# Exploring a minibinder for a Mycolicibacterium transcriptional regulator

The target is a transcriptional regulator from Mycolicibacterium, or possibly one domain of it.

Target sequence: MIRFEIRPLISLPWASRLGKMSEYPDLEHRMRRLMGDDWWNQEANRIAFETNPQYRDIVVTELRKAPWAPGIFKGVDRATNLARQSPLIGKHLGDTAEAQWHDWKKTLGDLRYPEKEWLRWLPRVISGDFDDGRHRITYLRAHRDPDHPVLVQVHH

Starting binder: GVMETVEKSVKEYDPEEGDIIIDFVNPKGQKVELYADLVEKGGIIRADVVLIVESEDEDDLTKEVFLFDVKSRKQLAKKLKEIISDHKKRVAQ

A model of the two together, with the target as the first chain:
């Protein structure tokens, strides 16, 4: 069962396994080199993010290049604002991403970049981890306060 | 044309919002969106730009990213026009 929720960044799961050879090969190489076996571990990645400037530098440097990065901060804030004014917040929507996306478009009307991008590909939290969105949330953490509100989808 | 739209958008953009959207159609008839996220600090404009070519399959969008700094709105407009012009040339080949 999936709900749209506005959550502070600090309340979201901590990402591990930063990198993906098909999309972020340099990020994966640098993070595996830095973290070693701890690369798999959420708590180790949280500690490294909070205490190691090199970790944060890798995150910022490599993820700024991602196709979703331009305008992401504005996209997140505008999307969160639109959702806060919407009757859809806190509701259970269709079981597929396609059904959920159609509900957003039907409710909000014409959407523009960058908020369109965030609403189209909402980070998804399942069982205390990210099914999708771990890189975007980590990038946000590098630039925003822990209490910053973010629209996400949560599988309960 | 699109080059006049770029000049107007760069001249008129709201510094408080800090972004620009330019829509156009390329030589293959595809809809293209140029989004520029702009941050002004210390006489420098930092531009994080994405060029998005739309397709009928929304999951198959093509995106190109351009990251650069310029010292004026005049230089910003010139750089955005170059990005658009280079795209049109590549598509026309």
């Amino acid at each position: 069962m999936i709900r749209f929720e506005i959550r502070p960044l600090i309340s979201l799961p901590w990402a591990s396994r930063l990198g993906k050879m098909s999309e972020y090969p340099d990020l994966e190489h640098r993070m595996r080199r830095l973290m070693g076996d701890d690369w798999w571990n959420q708590e180790a990645n949280r500690i490294a993010f909070e205490t190691n400037p090199q970790y944060r530098d890798i995150v910022v440097t490599e993820l700024r290049k991602a196709p979703w990065a331009p305008g992401i901060f504005k996209g997140v804030d505008r999307a969160t604002n639109l959702a806060r004014q919407s009757p859809l917040i806190g509701k259970h929507l269709g079981d597929t991403a396609e059904a959920q996306w159609h509900d957003w478009k039907k409710t909000l009307g014409d959407l523009r970049y960058p908020e369109k991008e965030w609403l189209r590909w909402l980070p998804r939290v399942i069982s205390g981890d990210f099914d999708d969105g771990r890189h975007r949330i980590t990038y946000l953490r590098a630039h925003r306060d822990p209490d910053h509100p973010v629209l996400v989808q949560v599988h309960h | 044309g699109v080059m006049e739209t770029v000049e107007k958008s760069v001249k008129e953009y709201d510094p408080e919002e800090g972004d620009i959207i330019i829509d156009f159609v390329n030589p293959k008839g595809q809809k293209v969106e140029l989004y520029a996220d702009l941050v002004e600090k210390g006489g420098i404009i930092r531009a994080d730009v994405v060029l998005i070519v739309e397709s009928e399959d929304e999951d198959d969008l093509t995106k190109e990213v351009f990251l650069f700094d310029v010292k004026s709105r005049k230089q910003l407009a010139k750089k955005l026009k170059e990005i658009i012009s280079d795209h049109k040339k590549r598509v026309a080949q």

All structures here are models, and every effect on binding is a prediction, not a measurement.

## Trial 1: E33K/D48Y

E33K/D48Y is predicted to be severely damaging. In the starting design, binder Glu33 and Asp48 sit on neighboring strands and form salt bridges with target Arg112 and Arg64, respectively. The substitutions remove both negative charges, and the variant cannot be placed reliably on the target. Lost charge pairing is a plausible cause, though the blame cannot be divided.

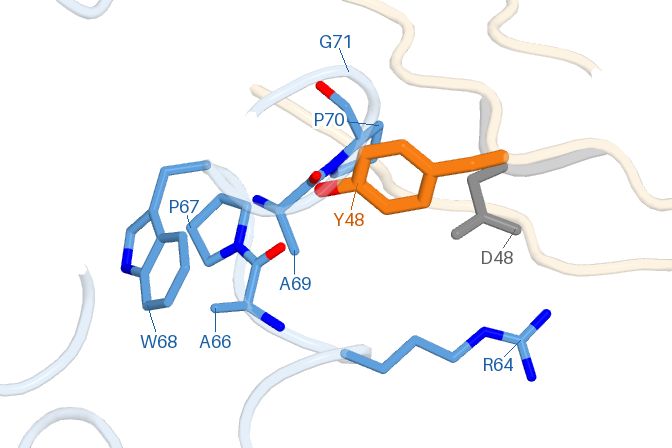
D48Y near target Arg64, Pro67 and Pro70, with the variant laid onto the earlier design's pose and the old side chain in gray, the new in orange and target residues in blue. Each close-up shows one of several predicted models, with close polar atoms joined by dashes; some don't hold up in repeat predictions, and the text doesn't count them.

## Trial 2: Y35Q/I52M

The calculation strongly disfavors Y35Q/I52M. Binder Tyr35, on the second strand, lies against target Pro70, Gly71, Tyr113 and Pro114, while Ile52, on the third, also meets Tyr113. With a polar amide and a flexible methionine in their places, no dependable binding pose emerges. Either could have disturbed this largely nonpolar patch.

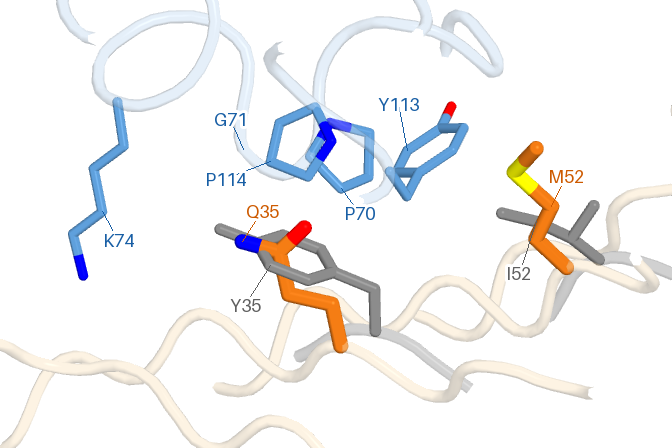
Y35Q/I52M with target Pro70, Gly71, Tyr113 and Pro114.

## Trial 3: E54D

E54D is predicted to be tolerated, with no clear change. Binder Glu54 sits in a loop and only grazes target Lys116, and the shorter aspartate has no lasting contact. Binder Glu58 also loses its links to target Trp101 and Lys105, suggesting that these contacts contribute little. The starting design remains the parent.

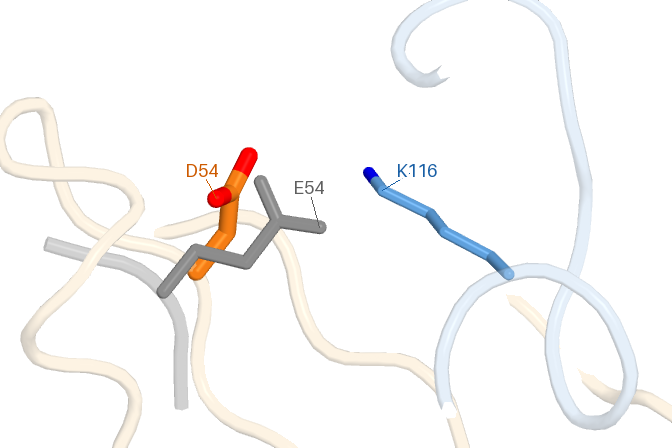
E54D beside target Lys116.

## Trial 4: D19E/T62E

D19E/T62E outperforms the parent in silico. On the binder's first strand, Glu19 keeps the aspartate's salt bridge to target Arg78 but gives up its contact with Lys74. Position 62, on the fourth strand, has no consistent target contact before or after.

Elsewhere, binder Asp37 picks up target Pro70, while Glu58 and Asp59 lose polar contacts. Extra negative charge may suit this arginine- and lysine-rich surface, but the contacts do not explain the result or single out either substitution. Both carry forward into the new parent.

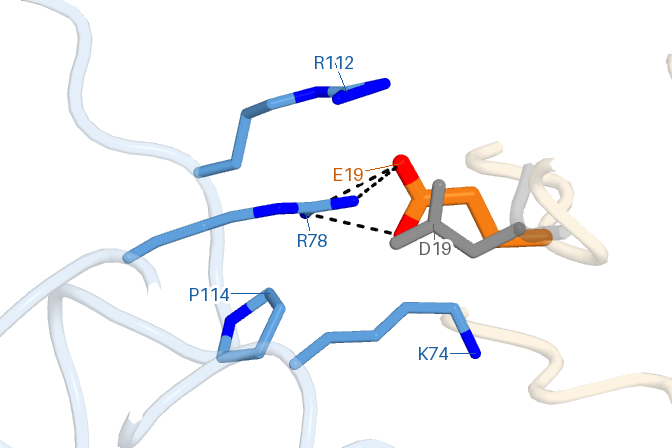
D19E with target Lys74 and Arg78.

## Trial 5: G18D/E33W

G18D/E33W gives a predicted loss. Binder loop position 18 only brushes target Lys74 as either glycine or aspartate. Trp33 rests against target Tyr113, which Glu33 scarcely reaches in this parent, and binder Val50 and Glu54 gain contacts too. These additions do not explain the decline; replacing a flexible loop glycine or burdening the strand with a large ring might.

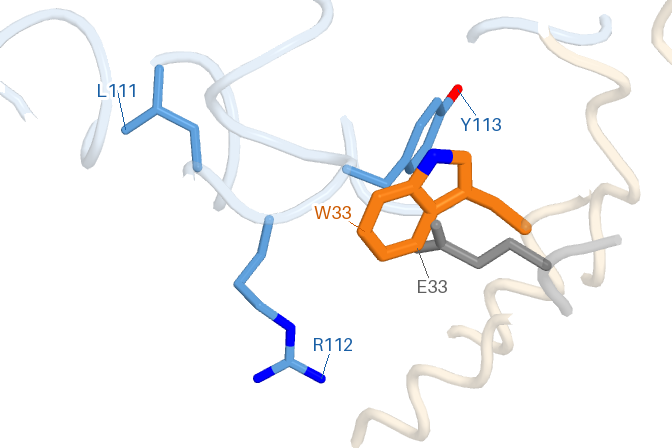
E33W beside target Arg112 and Tyr113.

## Trial 6: E19K/A47I

E19K/A47I underperforms by a wide margin in silico. Reversing the charge at binder position 19 removes the salt bridge to target Arg78, while position 47 stays marginal to Arg64. Binder Ile21 and Tyr35 also lose contacts, and Asp37 drops its hydrogen bond to the target's Gly71 backbone. Charge repulsion could have unsettled the interface, although Ile47 may share responsibility.

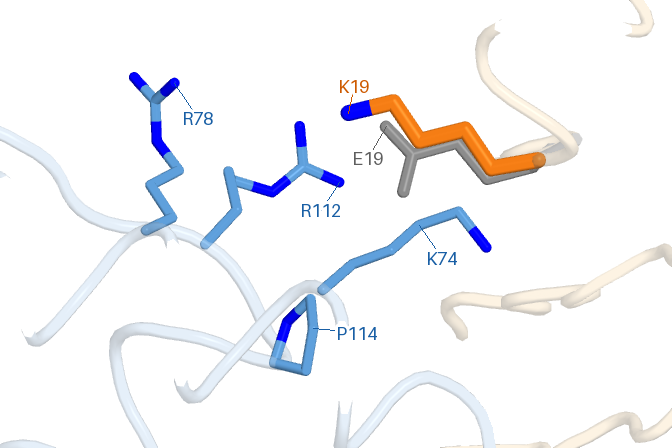
E19K with target Lys74 and Arg78.

## Trial 7: Y35T

On its own, Y35T brings a large predicted loss. Threonine is small and branched, with little of the flat surface that binder Tyr35 offers the target's prolines and Tyr113. The model no longer settles on a convincing complex, which suggests that the ring anchors the interface.

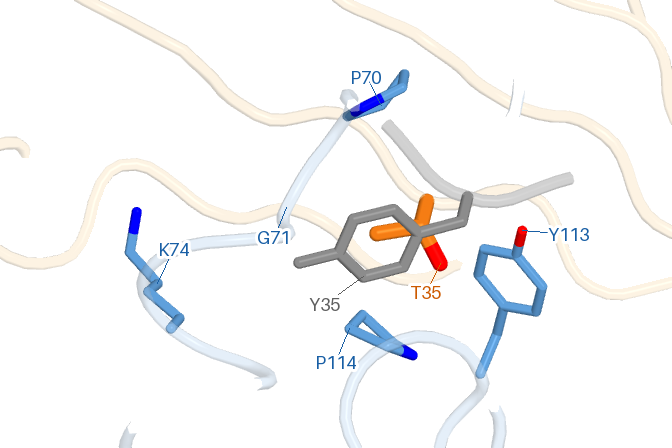
Y35T facing target Pro70, Gly71, Tyr113 and Pro114.

## Trial 8: Y35Q

Y35Q, now without I52M, is heavily disfavored by the calculation. The glutamine still reaches target Tyr113 but lets go of Pro70, Gly71 and Pro114, and binder Asp37 loses its hydrogen bond to Gly71. New contacts from binder Glu19 and Asp59 do not compensate. This substitution could therefore have been enough to cause the drop in trial 2.

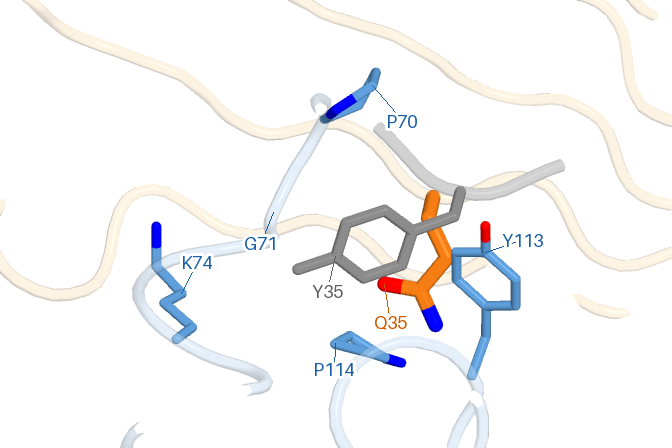
Y35Q facing target Pro70, Gly71, Tyr113 and Pro114.

## Trial 9: D48N/K63E

A steep predicted loss follows D48N/K63E. Binder Asn48 stays against target Pro70 but loses the aspartate's salt bridge to Arg64. On the fourth strand, Glu63 keeps contact with target Pro67 but trades the lysine's salt bridge to Glu117 for a like-charge encounter. Both changes plausibly weaken the charge match, despite new contacts from binder Glu33 and Glu54.

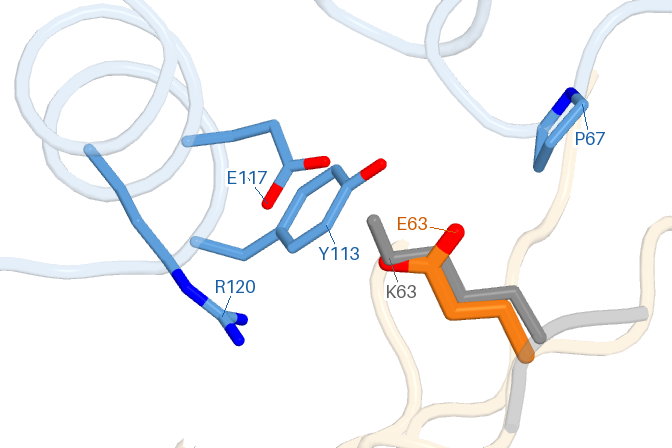
K63E among target Pro67, Glu117 and Arg120.

## Trial 10: R46K/D48P

R46K/D48P is predicted to be very damaging. Binder Arg46 lies against target Arg64 despite their shared charge, whereas Lys46 makes no sustained contact. Pro48 still meets target Pro70 but cannot form the salt bridge, and binder Leu67 loses Arg64 as well. The grip on that arginine seems to come apart, and proline, lacking a backbone NH, may also distort the third strand.

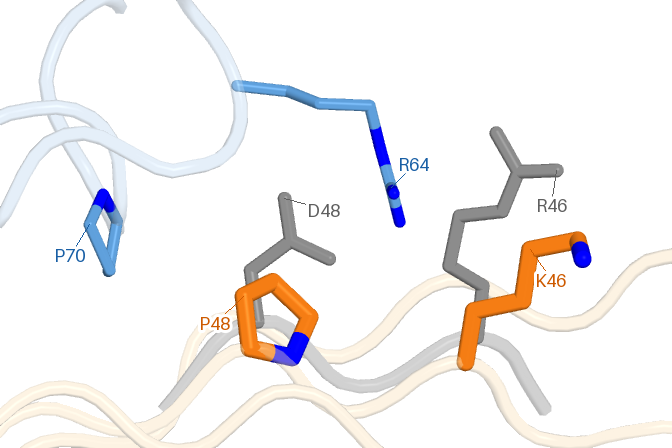
R46K/D48P with target Arg64 and Pro70.

## Trial 11: E19F

In silico, E19F falls far short of the parent. The phenylalanine only skims target Arg78, where the glutamate forms a salt bridge, and binder Asp37 loses contact with Pro70. This single substitution supports the inference from trial 6 that position 19 needs an acid.

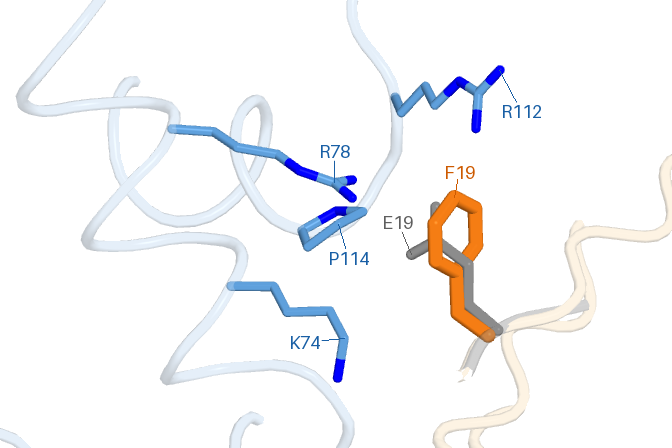
E19F with target Lys74 and Arg78.

## Trial 12: E17A/Y35N

The calculation weighs heavily against E17A/Y35N. Binder loop position 17 hardly engages target Lys74 in either form. Of the tyrosine's partners, Asn35 retains only Pro114, and binder Asp37 again loses its hydrogen bond to Gly71. Given the single substitutions at position 35, the missing ring is the likelier cause.

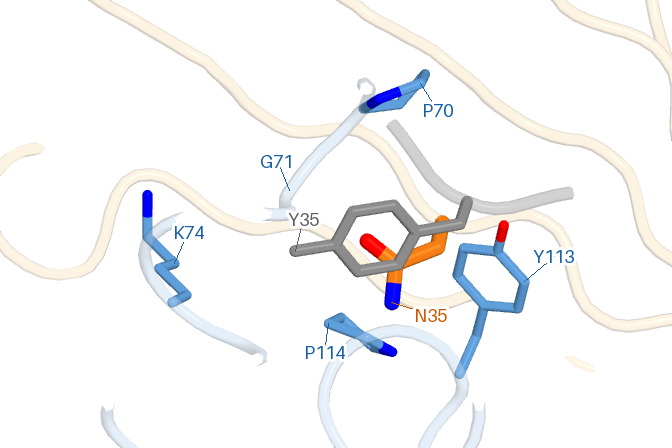
Y35N facing target Pro70, Gly71, Tyr113 and Pro114.

## Trial 13: I21Y

I21Y is predicted to be advantageous. Binder Ile21, on the first strand, leans against target Arg112. Tyrosine preserves that contact and adds a hydrogen bond to the backbone of target Tyr113. A ring suits an arginine neighbor, and the hydroxyl offers a polar link that isoleucine cannot, apparently outweighing a lost contact between binder Asp37 and target Pro70. This variant becomes the parent.

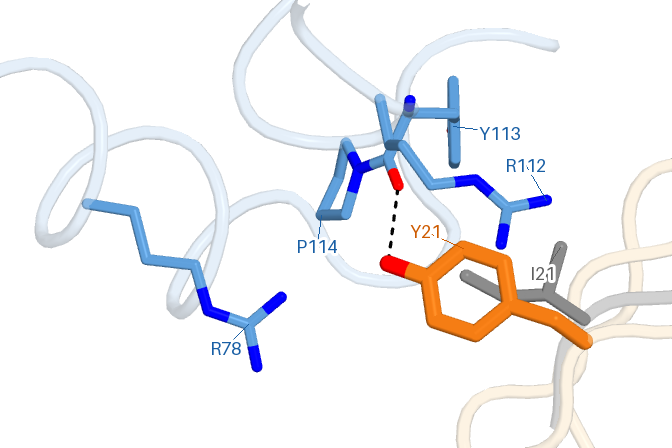
I21Y beside target Arg112, Tyr113 and Pro114.

## Trial 14: E33Q

E33Q comes out about neutral in the calculation. In this parent, binder Glu33 forms a salt bridge with target Arg112; glutamine gives it up and only lightly meets Tyr113. The charge appears dispensable, perhaps because binder Asp23 and Tyr21 also hold that arginine. The parent keeps Glu33.

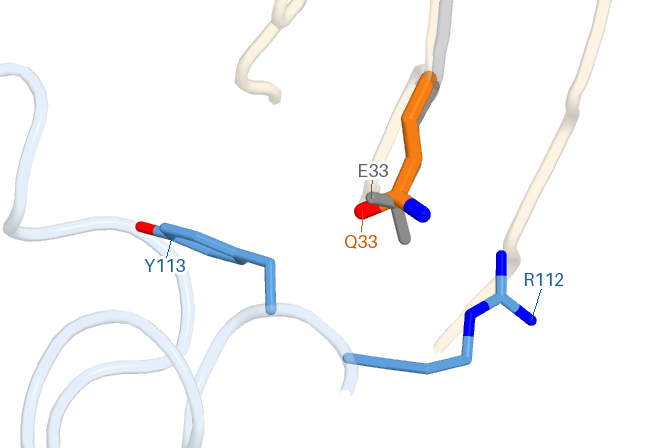
E33Q beside target Arg112 and Tyr113.

## Trial 15: I52L/D59S

With I52L/D59S, predicted binding drops sharply. Binder Ile52 sits against target Tyr113, which leucine only just reaches. In a binder loop, Asp59 pairs with target Arg120 and touches Trp121, whereas serine keeps only a glancing contact with Arg120. Either loss could matter, though the gain in trial 4 came without that salt bridge.

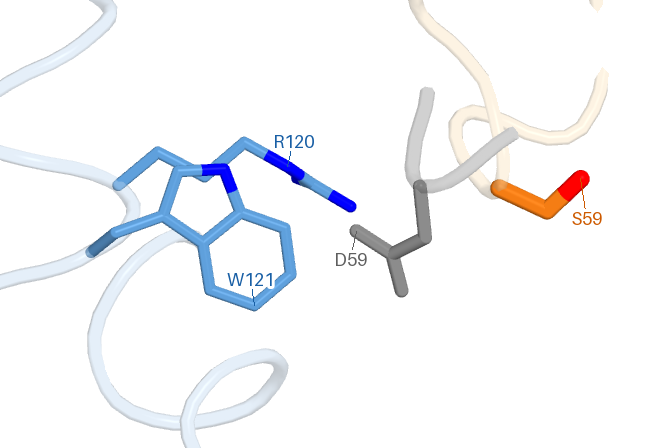
D59S near target Arg120 and Trp121.

## The final design

The best design overall comes from trial 13 and carries D19E/I21Y/T62E. It outperforms the starting binder in silico, with a confidently modeled interface.

Final sequence: GVMETVEKSVKEYDPEEGEIYIDFVNPKGQKVELYADLVEKGGIIRADVVLIVESEDEDDLEKEVFLFDVKSRKQLAKKLKEIISDHKKRVAQ

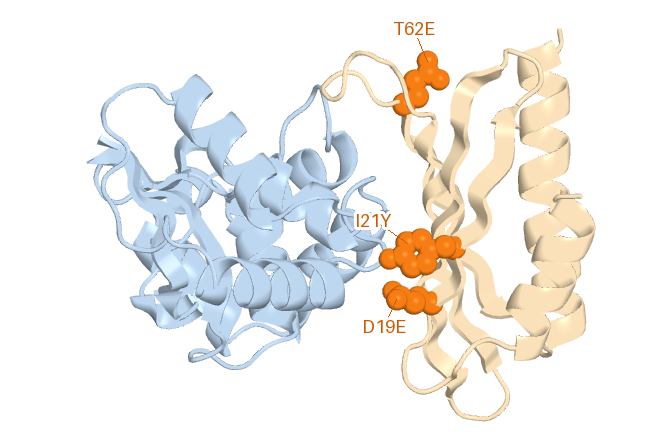
The whole final complex, with the target in pale blue, the binder in pale orange and side chains that differ from the start as orange spheres.

## What this target wants from a binder

The predictions favor a sheet with a nonpolar center and well-placed charges around it. Binder Tyr35 has the strongest support, covering target Gly71, Tyr113 and Pro114, while Val50, Ile52 and Val65 supply hydrophobic contact with the target's Pro67, Pro70 and Tyr113. At position 21, tyrosine is favored over isoleucine, combining contact with Arg112 and a hydrogen bond to the target backbone.

Around that center, the models favor an acid at binder position 19 for target Arg78. Binder Asp48 facing Arg64, Lys63 facing Glu117 and Asp59 facing Arg120 also look worth keeping, although each was changed only alongside another residue. Binder Asp23 and Asp37 pair with target Arg112 and Lys74 but were never varied. Position 33 tolerates glutamine, and position 54 aspartate.

The calculations argue against smaller polar residues at position 35 and against removing the acid at 19. Less directly, they caution against removing the acid at 48, putting proline in that strand, or setting a new like charge opposite Arg78, Arg112 or Glu117.